Scientist: The target is a SAM-dependent methyltransferase from Bacillaceae, and the binder is a 68-residue minibinder.

Target sequence: MTEEIKLSKRLLKVASYLPKGANFADIGSDHAYLACYVCQQDSSAQAIAGEVNKGPLSSALETINKYGLNDVIDARLGDGLAVLQPNEVNQLVIAGMGGALIRSILENGKEKLGNVELIVAQPNVDEKNVRTWYVVNGFKIADEVILEENGHIYEIIVGVRTSDKYQLTEQELLFGPFLLQKKDRLFLEKWKQEKEKLQRVIEQMKQAKVRDTNKIKGFQEQISWIEEVLQDGENGN

Starting binder sequence: MEKLSEKELEELFEEMEEELKEEDNTKAFEEAKAFVKDLNEQSPEIFKDPETRKEIFRDIHYVFSRLQ

Predicted complex (target, then binder):
Amino acid sequence: MTEEIKLSKRLLKVASYLPKGANFADIGSDHAYLACYVCQQDSSAQAIAGEVNKGPLSSALETINKYGLNDVIDARLGDGLAVLQPNEVNQLVIAGMGGALIRSILENGKEKLGNVELIVAQPNVDEKNVRTWYVVNGFKIADEVILEENGHIYEIIVGVRTSDKYQLTEQELLFGPFLLQKKDRLFLEKWKQEKEKLQRVIEQMKQAKVRDTNKIKGFQEQISWIEEVLQDGENGN
Amino acid sequence: MEKLSEKELEELFEEMEEELKEEDNTKAFEEAKAFVKDLNEQSPEIFKDPETRKEIFRDIHYVFSRLQ
Repeated sequence: MTEEIKLSKRLLKVASYLPKGANFADIGSDHAYLACYVCQQDSSAQAIAGEVNKGPLSSALETINKYGLNDVIDARLGDGLAVLQPNEVNQLVIAGMGGALIRSILENGKEKLGNVELIVAQPNVDEKNVRTWYVVNGFKIADEVILEENGHIYEIIVGVRTSDKYQLTEQELLFGPFLLQKKDRLFLEKWKQEKEKLQRVIEQMKQAKVRDTNKIKGFQEQISWIEEVLQDGENGN
Repeated sequence: MEKLSEKELEELFEEMEEELKEEDNTKAFEEAKAFVKDLNEQSPEIFKDPETRKEIFRDIHYVFSRLQ
């Protein structure tokens, strides 16, 4: 008797990028539900669920045991990619973290990633860090998704290994090359909110005793880019 | 008199450190703390409402992290 595994909308979308027969690591697995979902749906799949703390590890082990997936899912304690041996997996999932943390995890463990052909990243913030790491480290962006769940807007950034030259402009790194081309409603809504945050912080910086003129100019440049993108979106592509 | 005390600032920073630990942007976090201390001295009225203190810190941290 098989119980249904209920995933959030964003984790369902993350799972949809994994191929049949995936051999993947789920870093910071949040109770291993994603790994269990994938392996329950695909008897040829196997996974490593990485947790940095013993509490989350115990929860992951309980989940894996509950669904009878101990033979194909290995829960491991470790900091980021320390849970892996070199070349152990073909796909990597890193979801529910800030983009700076994702970049740090990938950089610190990049020697482990020789057989990784696919990375599915879901940064909660600082998406540019993820895109930058992909470009610098031989991954091209193959797809991007923006979605809303419980009042929060999320991005998923799919990287695939490439031997080709691959470069992005600074605007593409910031906005996302796929999201920038589409400019759908959620993308425009996100960047309106981002512009408002920048404007508030600039006003606060003007009130500070030490006024950092270079930072203010940098943020004003980003506001100019955002305004251009929002204007194009309202007039169509 | 209206500004946050050193104890209240430390409590805010401890709460934000725990909330933002999954972002792991230490430089942006330290810059945000320094900036919030300066705002507390220059414009303490913005910290009057405990509910907005965290929102102010989040916005500053988020924006500073984008300059990395």

What is the site like?

Colleague: It is largely helical, centered on the target's stretch from Trp191 to Gln222, which includes a loop at Ala208 to Val210. Residues around Gly98 and Val125 also contribute. All structures and binding effects here are computed estimates, untested by experiment.

Scientist: Call the best design so far the template, and compare each mutant with it. How does the binder replacement Glu31→Asn change affinity for the target?

Colleague: Probably lowers it. Helix 2 loses a negative charge, but neither design has a reliable placement on the target, so contacts cannot explain the result.

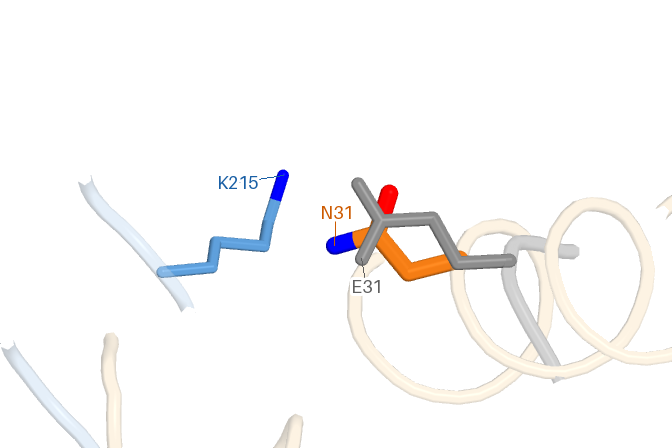
Glu31→Asn near target Lys215, with the old side chain gray, the new one orange and target residues blue. In every panel, a dashed line is a polar contact in that particular model; the text follows the consensus of the predictions, so the two can differ.

Scientist: Would Asp59→Tyr be considered an affinity-maturing change?

Colleague: No, it is predicted to erode affinity. A small acid in helix 4 becomes a bulky aromatic, with the binding geometry uncertain for both.

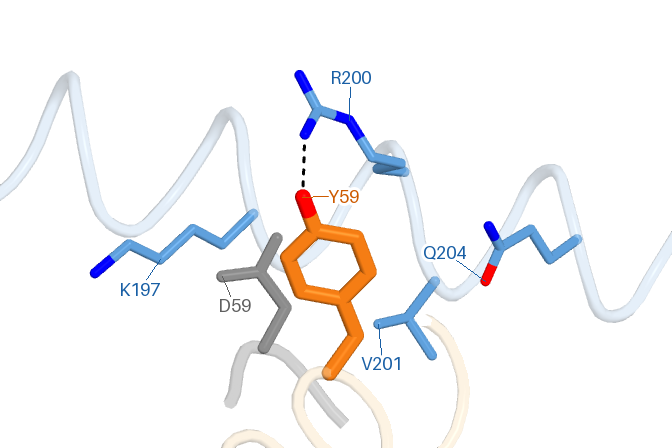
Asp59→Tyr with target Lys197, Arg200, Val201 and Gln204.

Scientist: Is the Leu39→Lys mutant a weaker or stronger partner?

Colleague: Weaker, the prediction suggests. It puts a positive charge at a hydrophobic position in helix 2, though there is no dependable pose to interpret.

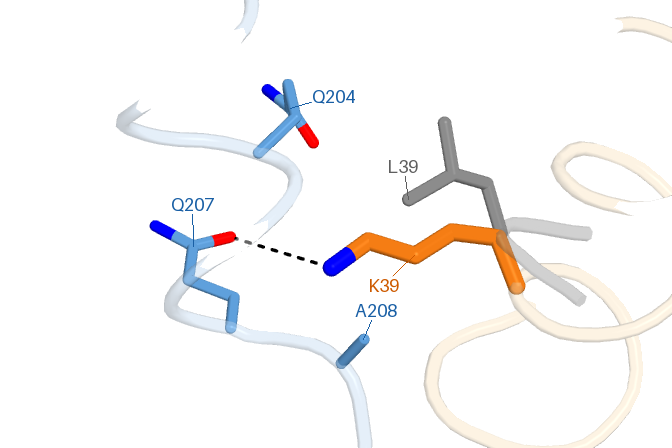
Leu39→Lys with target Gln204, Gln207 and Ala208.

Scientist: How does Tyr62→Phe change affinity?

Colleague: Predicted affinity hardly moves, so the template stays. The ring in helix 4 loses its hydroxyl, and how either version docks is unclear.

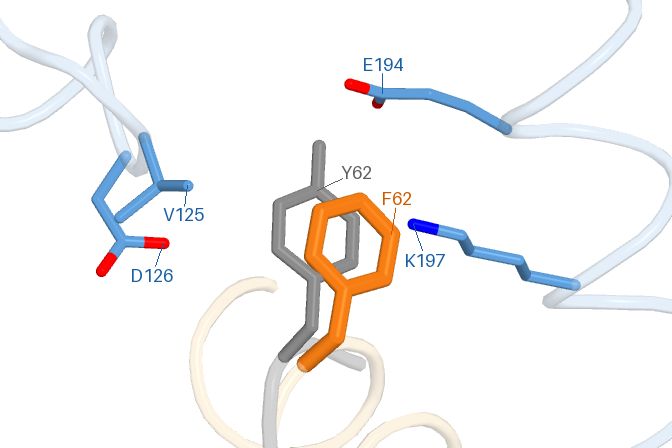
Tyr62→Phe with target Val125, Asp126, Glu194 and Lys197.

Scientist: Would Leu39→Glu mature affinity?

Colleague: No, it is expected to erode it. The placement is still uncertain, but since both charges fare worse than leucine, position 39 may prefer a nonpolar side chain.

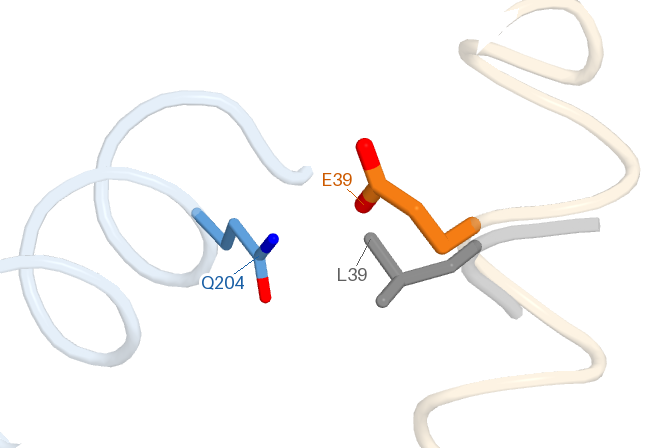
Leu39→Glu with target Gln204.

Scientist: Is the mutant with Phe35→Gly and Asp38→Glu a weaker or stronger partner?

Colleague: Weaker, as modeled. Glycine removes a ring and can destabilize a helix, while glutamate lengthens an acidic side chain. These helix 2 replacements come together and without a trustworthy pose, so neither can be singled out.

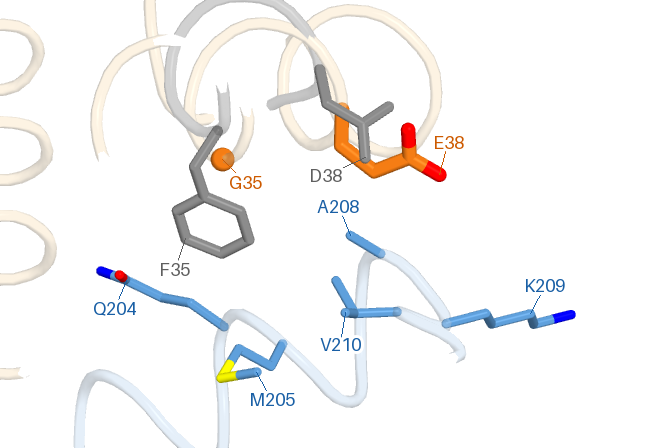
Phe35→Gly and Asp38→Glu with target Gln204, Met205, Ala208, Lys209 and Val210.

Scientist: What does Phe35→Leu do to affinity?

Colleague: It is predicted to raise it greatly, and this mutant becomes the template. The binder now takes a well-defined position, with its Leu35 against target Met205. Leucine plausibly offers a hydrophobic surface that fits where the larger, rigid ring does not.

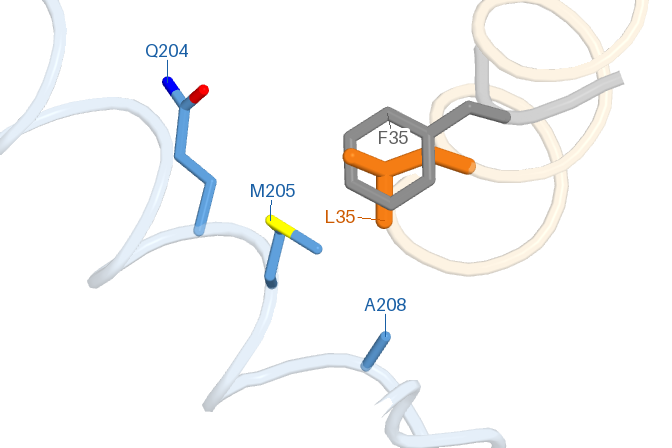
Phe35→Leu with target Gln204, Met205 and Ala208.

Scientist: Would Asp38→Ile with Leu39→Met count as affinity-maturing?

Colleague: No, computed affinity falls sharply. Binder Asp38 lies against target Ala208 and Lys209 and hydrogen-bonds to the backbone of Lys209 and Val210, whereas isoleucine only contacts Val210. Methionine keeps leucine's contact with target Gln204 but trades Gln207 for Ala208. Binder Gln42 also loses target Lys209, and binder Phe64 loses Met205. Either replacement could contribute.

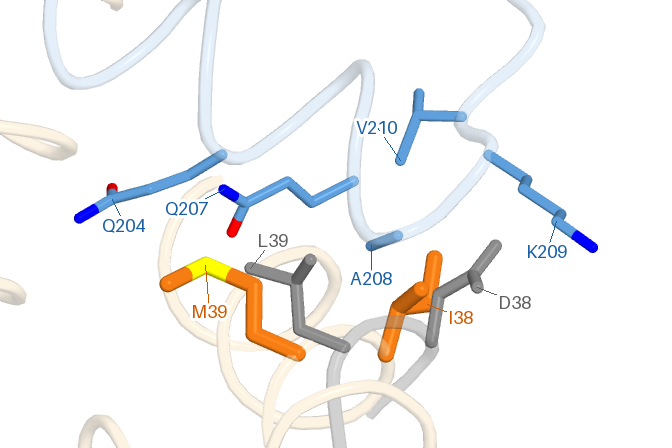
Asp38→Ile and Leu39→Met with target Gln204, Gln207, Ala208, Lys209 and Val210.

Scientist: Is the Asp38→Val mutant a weaker or stronger partner?

Colleague: Much weaker, by prediction. Valine still meets target Ala208, but its side chain cannot hydrogen-bond to the loop backbone. Binder Leu39, Gln42 and Ile60 lose target Gln207, Lys209 and Val201, respectively, suggesting that aspartate anchors a wider stretch of the interface.

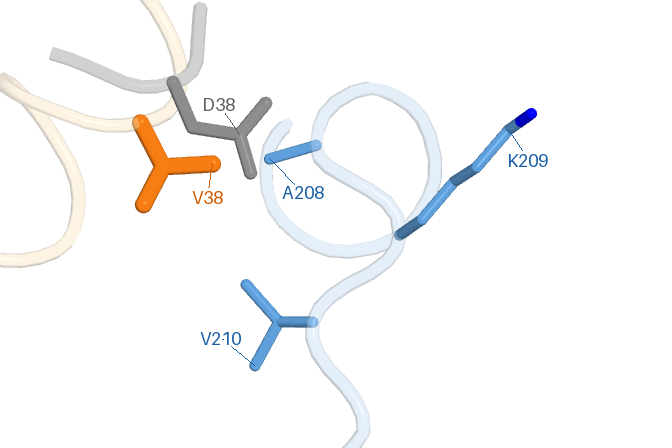
Asp38→Val with target Ala208, Lys209 and Val210.

Scientist: How does Phe64→Leu change affinity?

Colleague: It is expected to leave it about unchanged, so phenylalanine stays. From helix 4, the ring reaches target Met205, Lys215 and Phe219. Leucine retains only Lys215, while binder Leu39 gains target Ala208. The ring's extra reach seems dispensable here.

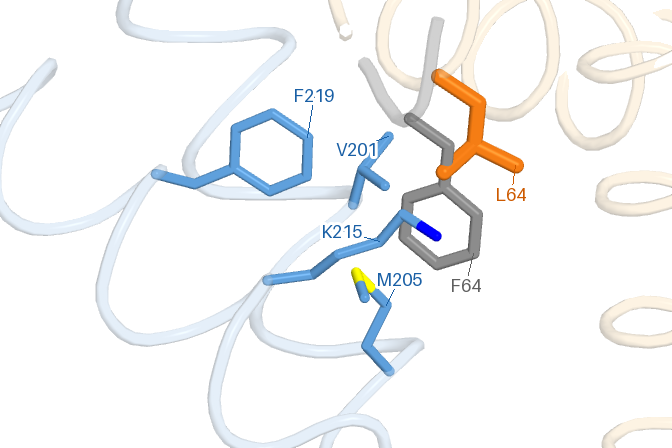
Phe64→Leu with target Val201, Met205, Lys215 and Phe219.

Scientist: Would Asp24→Gly with Ser43→Asn be an affinity-maturing change?

Colleague: Yes, it matures predicted affinity, and both loop replacements enter the template. Binder Asp24 has no lasting target contact, while glycine grazes target Ala100 and Leu101. Binder Ser43 only brushes target Gln207, while asparagine hydrogen-bonds to it.

Binder Glu22 and Glu23 also gain backbone-to-backbone hydrogen bonds with target Gly98 and Leu101, respectively, and Glu23 settles against target Val125. Glycine's flexibility may let the neighboring backbone approach, and asparagine reaches farther than serine, but the credit cannot be divided.

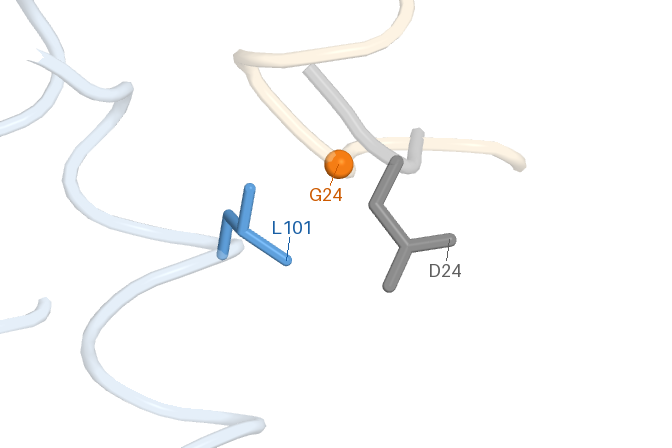
Asp24→Gly with target Leu101.

Scientist: Does Ile60→Gly make a weaker or stronger partner?

Colleague: Weaker, it appears from the model. Isoleucine in helix 4 rests on target Val201, which glycine scarcely reaches. Binder Leu35 and Ile56 gain target Gln204, and binder Phe64 gains Val201, but binder Glu23 loses Val125 and binder Asp38 loses its hold on Lys209. Removing the side chain may loosen the helix and shift the interface.

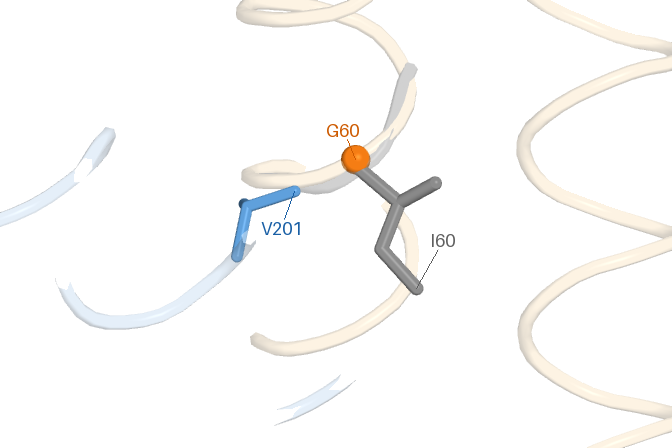
Ile60→Gly with target Val201.

Scientist: How do Glu23→Trp and Asp38→Glu together change affinity?

Colleague: They are predicted to lower it. Tryptophan in helix 1 keeps target Val125 but loses Gly98 and the backbone bond to Leu101. Binder Glu38 keeps target Ala208 and the bond to Lys209, but loses the packing against Lys209 and the bond to Val210. Binder Leu39 also parts from target Gln207 and Ala208. Glutamate may be too long for that loop, though its effect is not isolated.

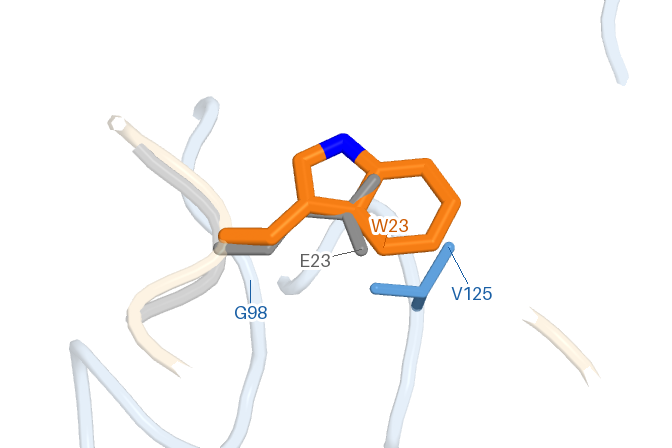
Glu23→Trp with target Gly98 and Val125.

Scientist: Would Glu18→Lys with Glu22→Ser mature affinity?

Colleague: No, computed affinity stays flat, and neither is kept. Binder position 18 makes no persistent target contact either way. Position 22 bonds to target Gly98 through its backbone, which serine supplies too.

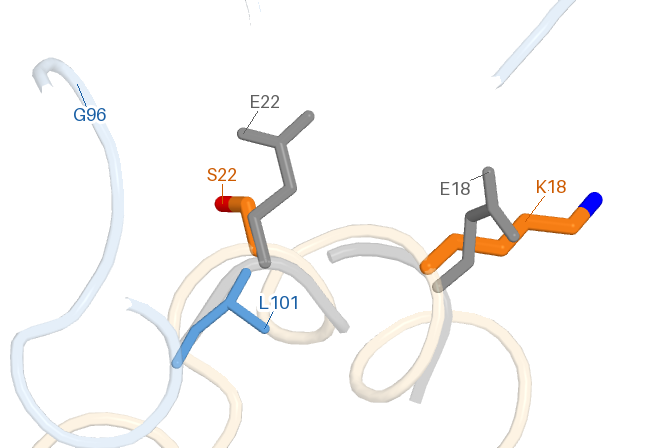
Glu18→Lys and Glu22→Ser with target Gly96 and Leu101.

Scientist: Is the Glu23→Phe mutant a weaker or stronger partner?

Colleague: Apparently neither, in the prediction. Phenylalanine keeps the contacts with target Gly98 and Val125 and removes a negative charge near target Asp126, but the backbone bond to Leu101 disappears. Those effects may offset each other.

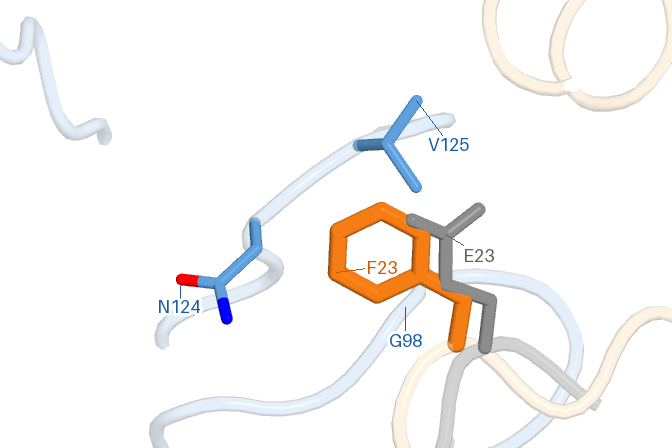
Glu23→Phe with target Gly98, Asn124 and Val125.

Scientist: How does Glu23→Val change affinity?

Colleague: Modeled affinity is about the same, so glutamate stays. Valine also avoids the like charge of target Asp126 but retains only the Val125 contact. This position seems to tolerate quite different side chains.

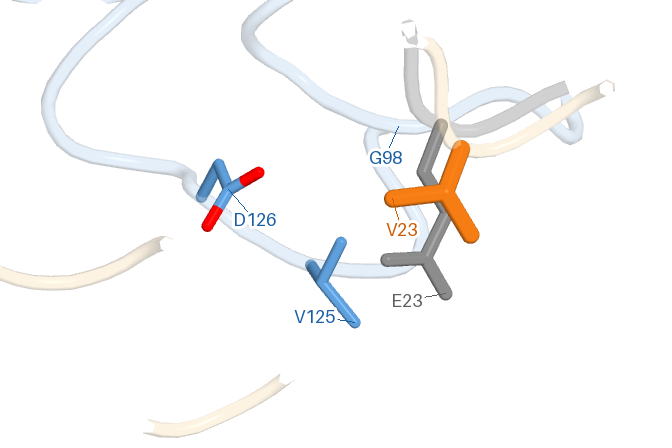
Glu23→Val with target Gly98, Val125 and Asp126.

Scientist: Would Tyr62→His be considered affinity-maturing?

Colleague: Yes, it is predicted to mature affinity, and it joins the template. Like tyrosine, histidine contacts target Val125 and Glu194 and hydrogen-bonds to Glu194. Binder positions 62 and 59 both lose target Lys197, while binder Arg66 gains target Leu174. The smaller polar ring may let helix 4 sit more comfortably while preserving the hydrogen bond.

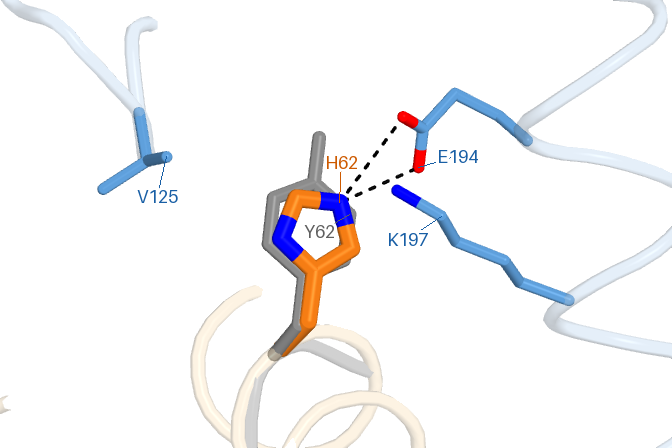
Tyr62→His with target Val125, Glu194 and Lys197.

Scientist: Which design comes out best overall?

Colleague: The one carrying Asp24→Gly, Phe35→Leu, Ser43→Asn and Tyr62→His. It is predicted to bind far better than the start, with a confidently modeled interface.

Final binder sequence: MEKLSEKELEELFEEMEEELKEEGNTKAFEEAKALVKDLNEQNPEIFKDPETRKEIFRDIHHVFSRLQ

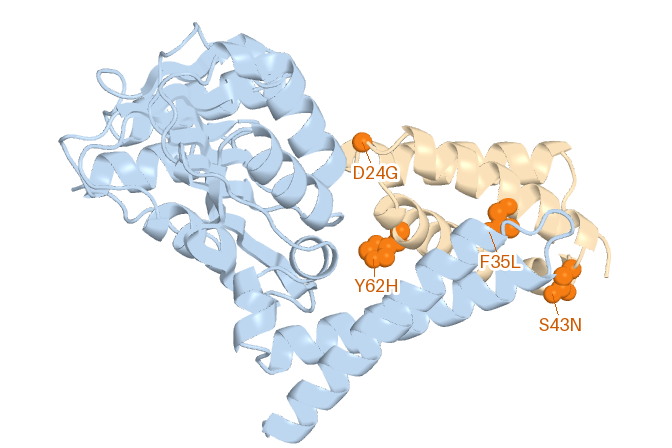
The final complex, with the target pale blue, the binder pale orange and side chains that differ from the start as orange spheres.

Scientist: What does this target want from a binder?

Colleague: In helix 2, the predictions favor leucine at 35 against target Met205, aspartate at 38 bonding to the backbone of target Lys209 and Val210, and leucine at 39 beside target Gln204, Gln207 and Ala208.

In helix 4, they favor hydrophobic bulk at 60 against target Val201 and a compact hydrogen-bonding ring at 62 beside target Glu194. Binder Val63, Phe64 and Leu67 cover the surface around target Phe219, though leucine also serves at 64. In the final model, binder Glu31, Asp59 and Arg66 form salt bridges with target Lys215, Arg200 and Glu194, respectively, which may explain why replacing either acid fares poorly.

In the loops, they favor Gly24 and Asn43 as a pair. Nearby, binder positions 22 and 23 hydrogen-bond through their backbones and allow more side-chain freedom. The predictions argue against phenylalanine at 35, a branched nonpolar residue at 38, either charge at 39 and glycine at 60.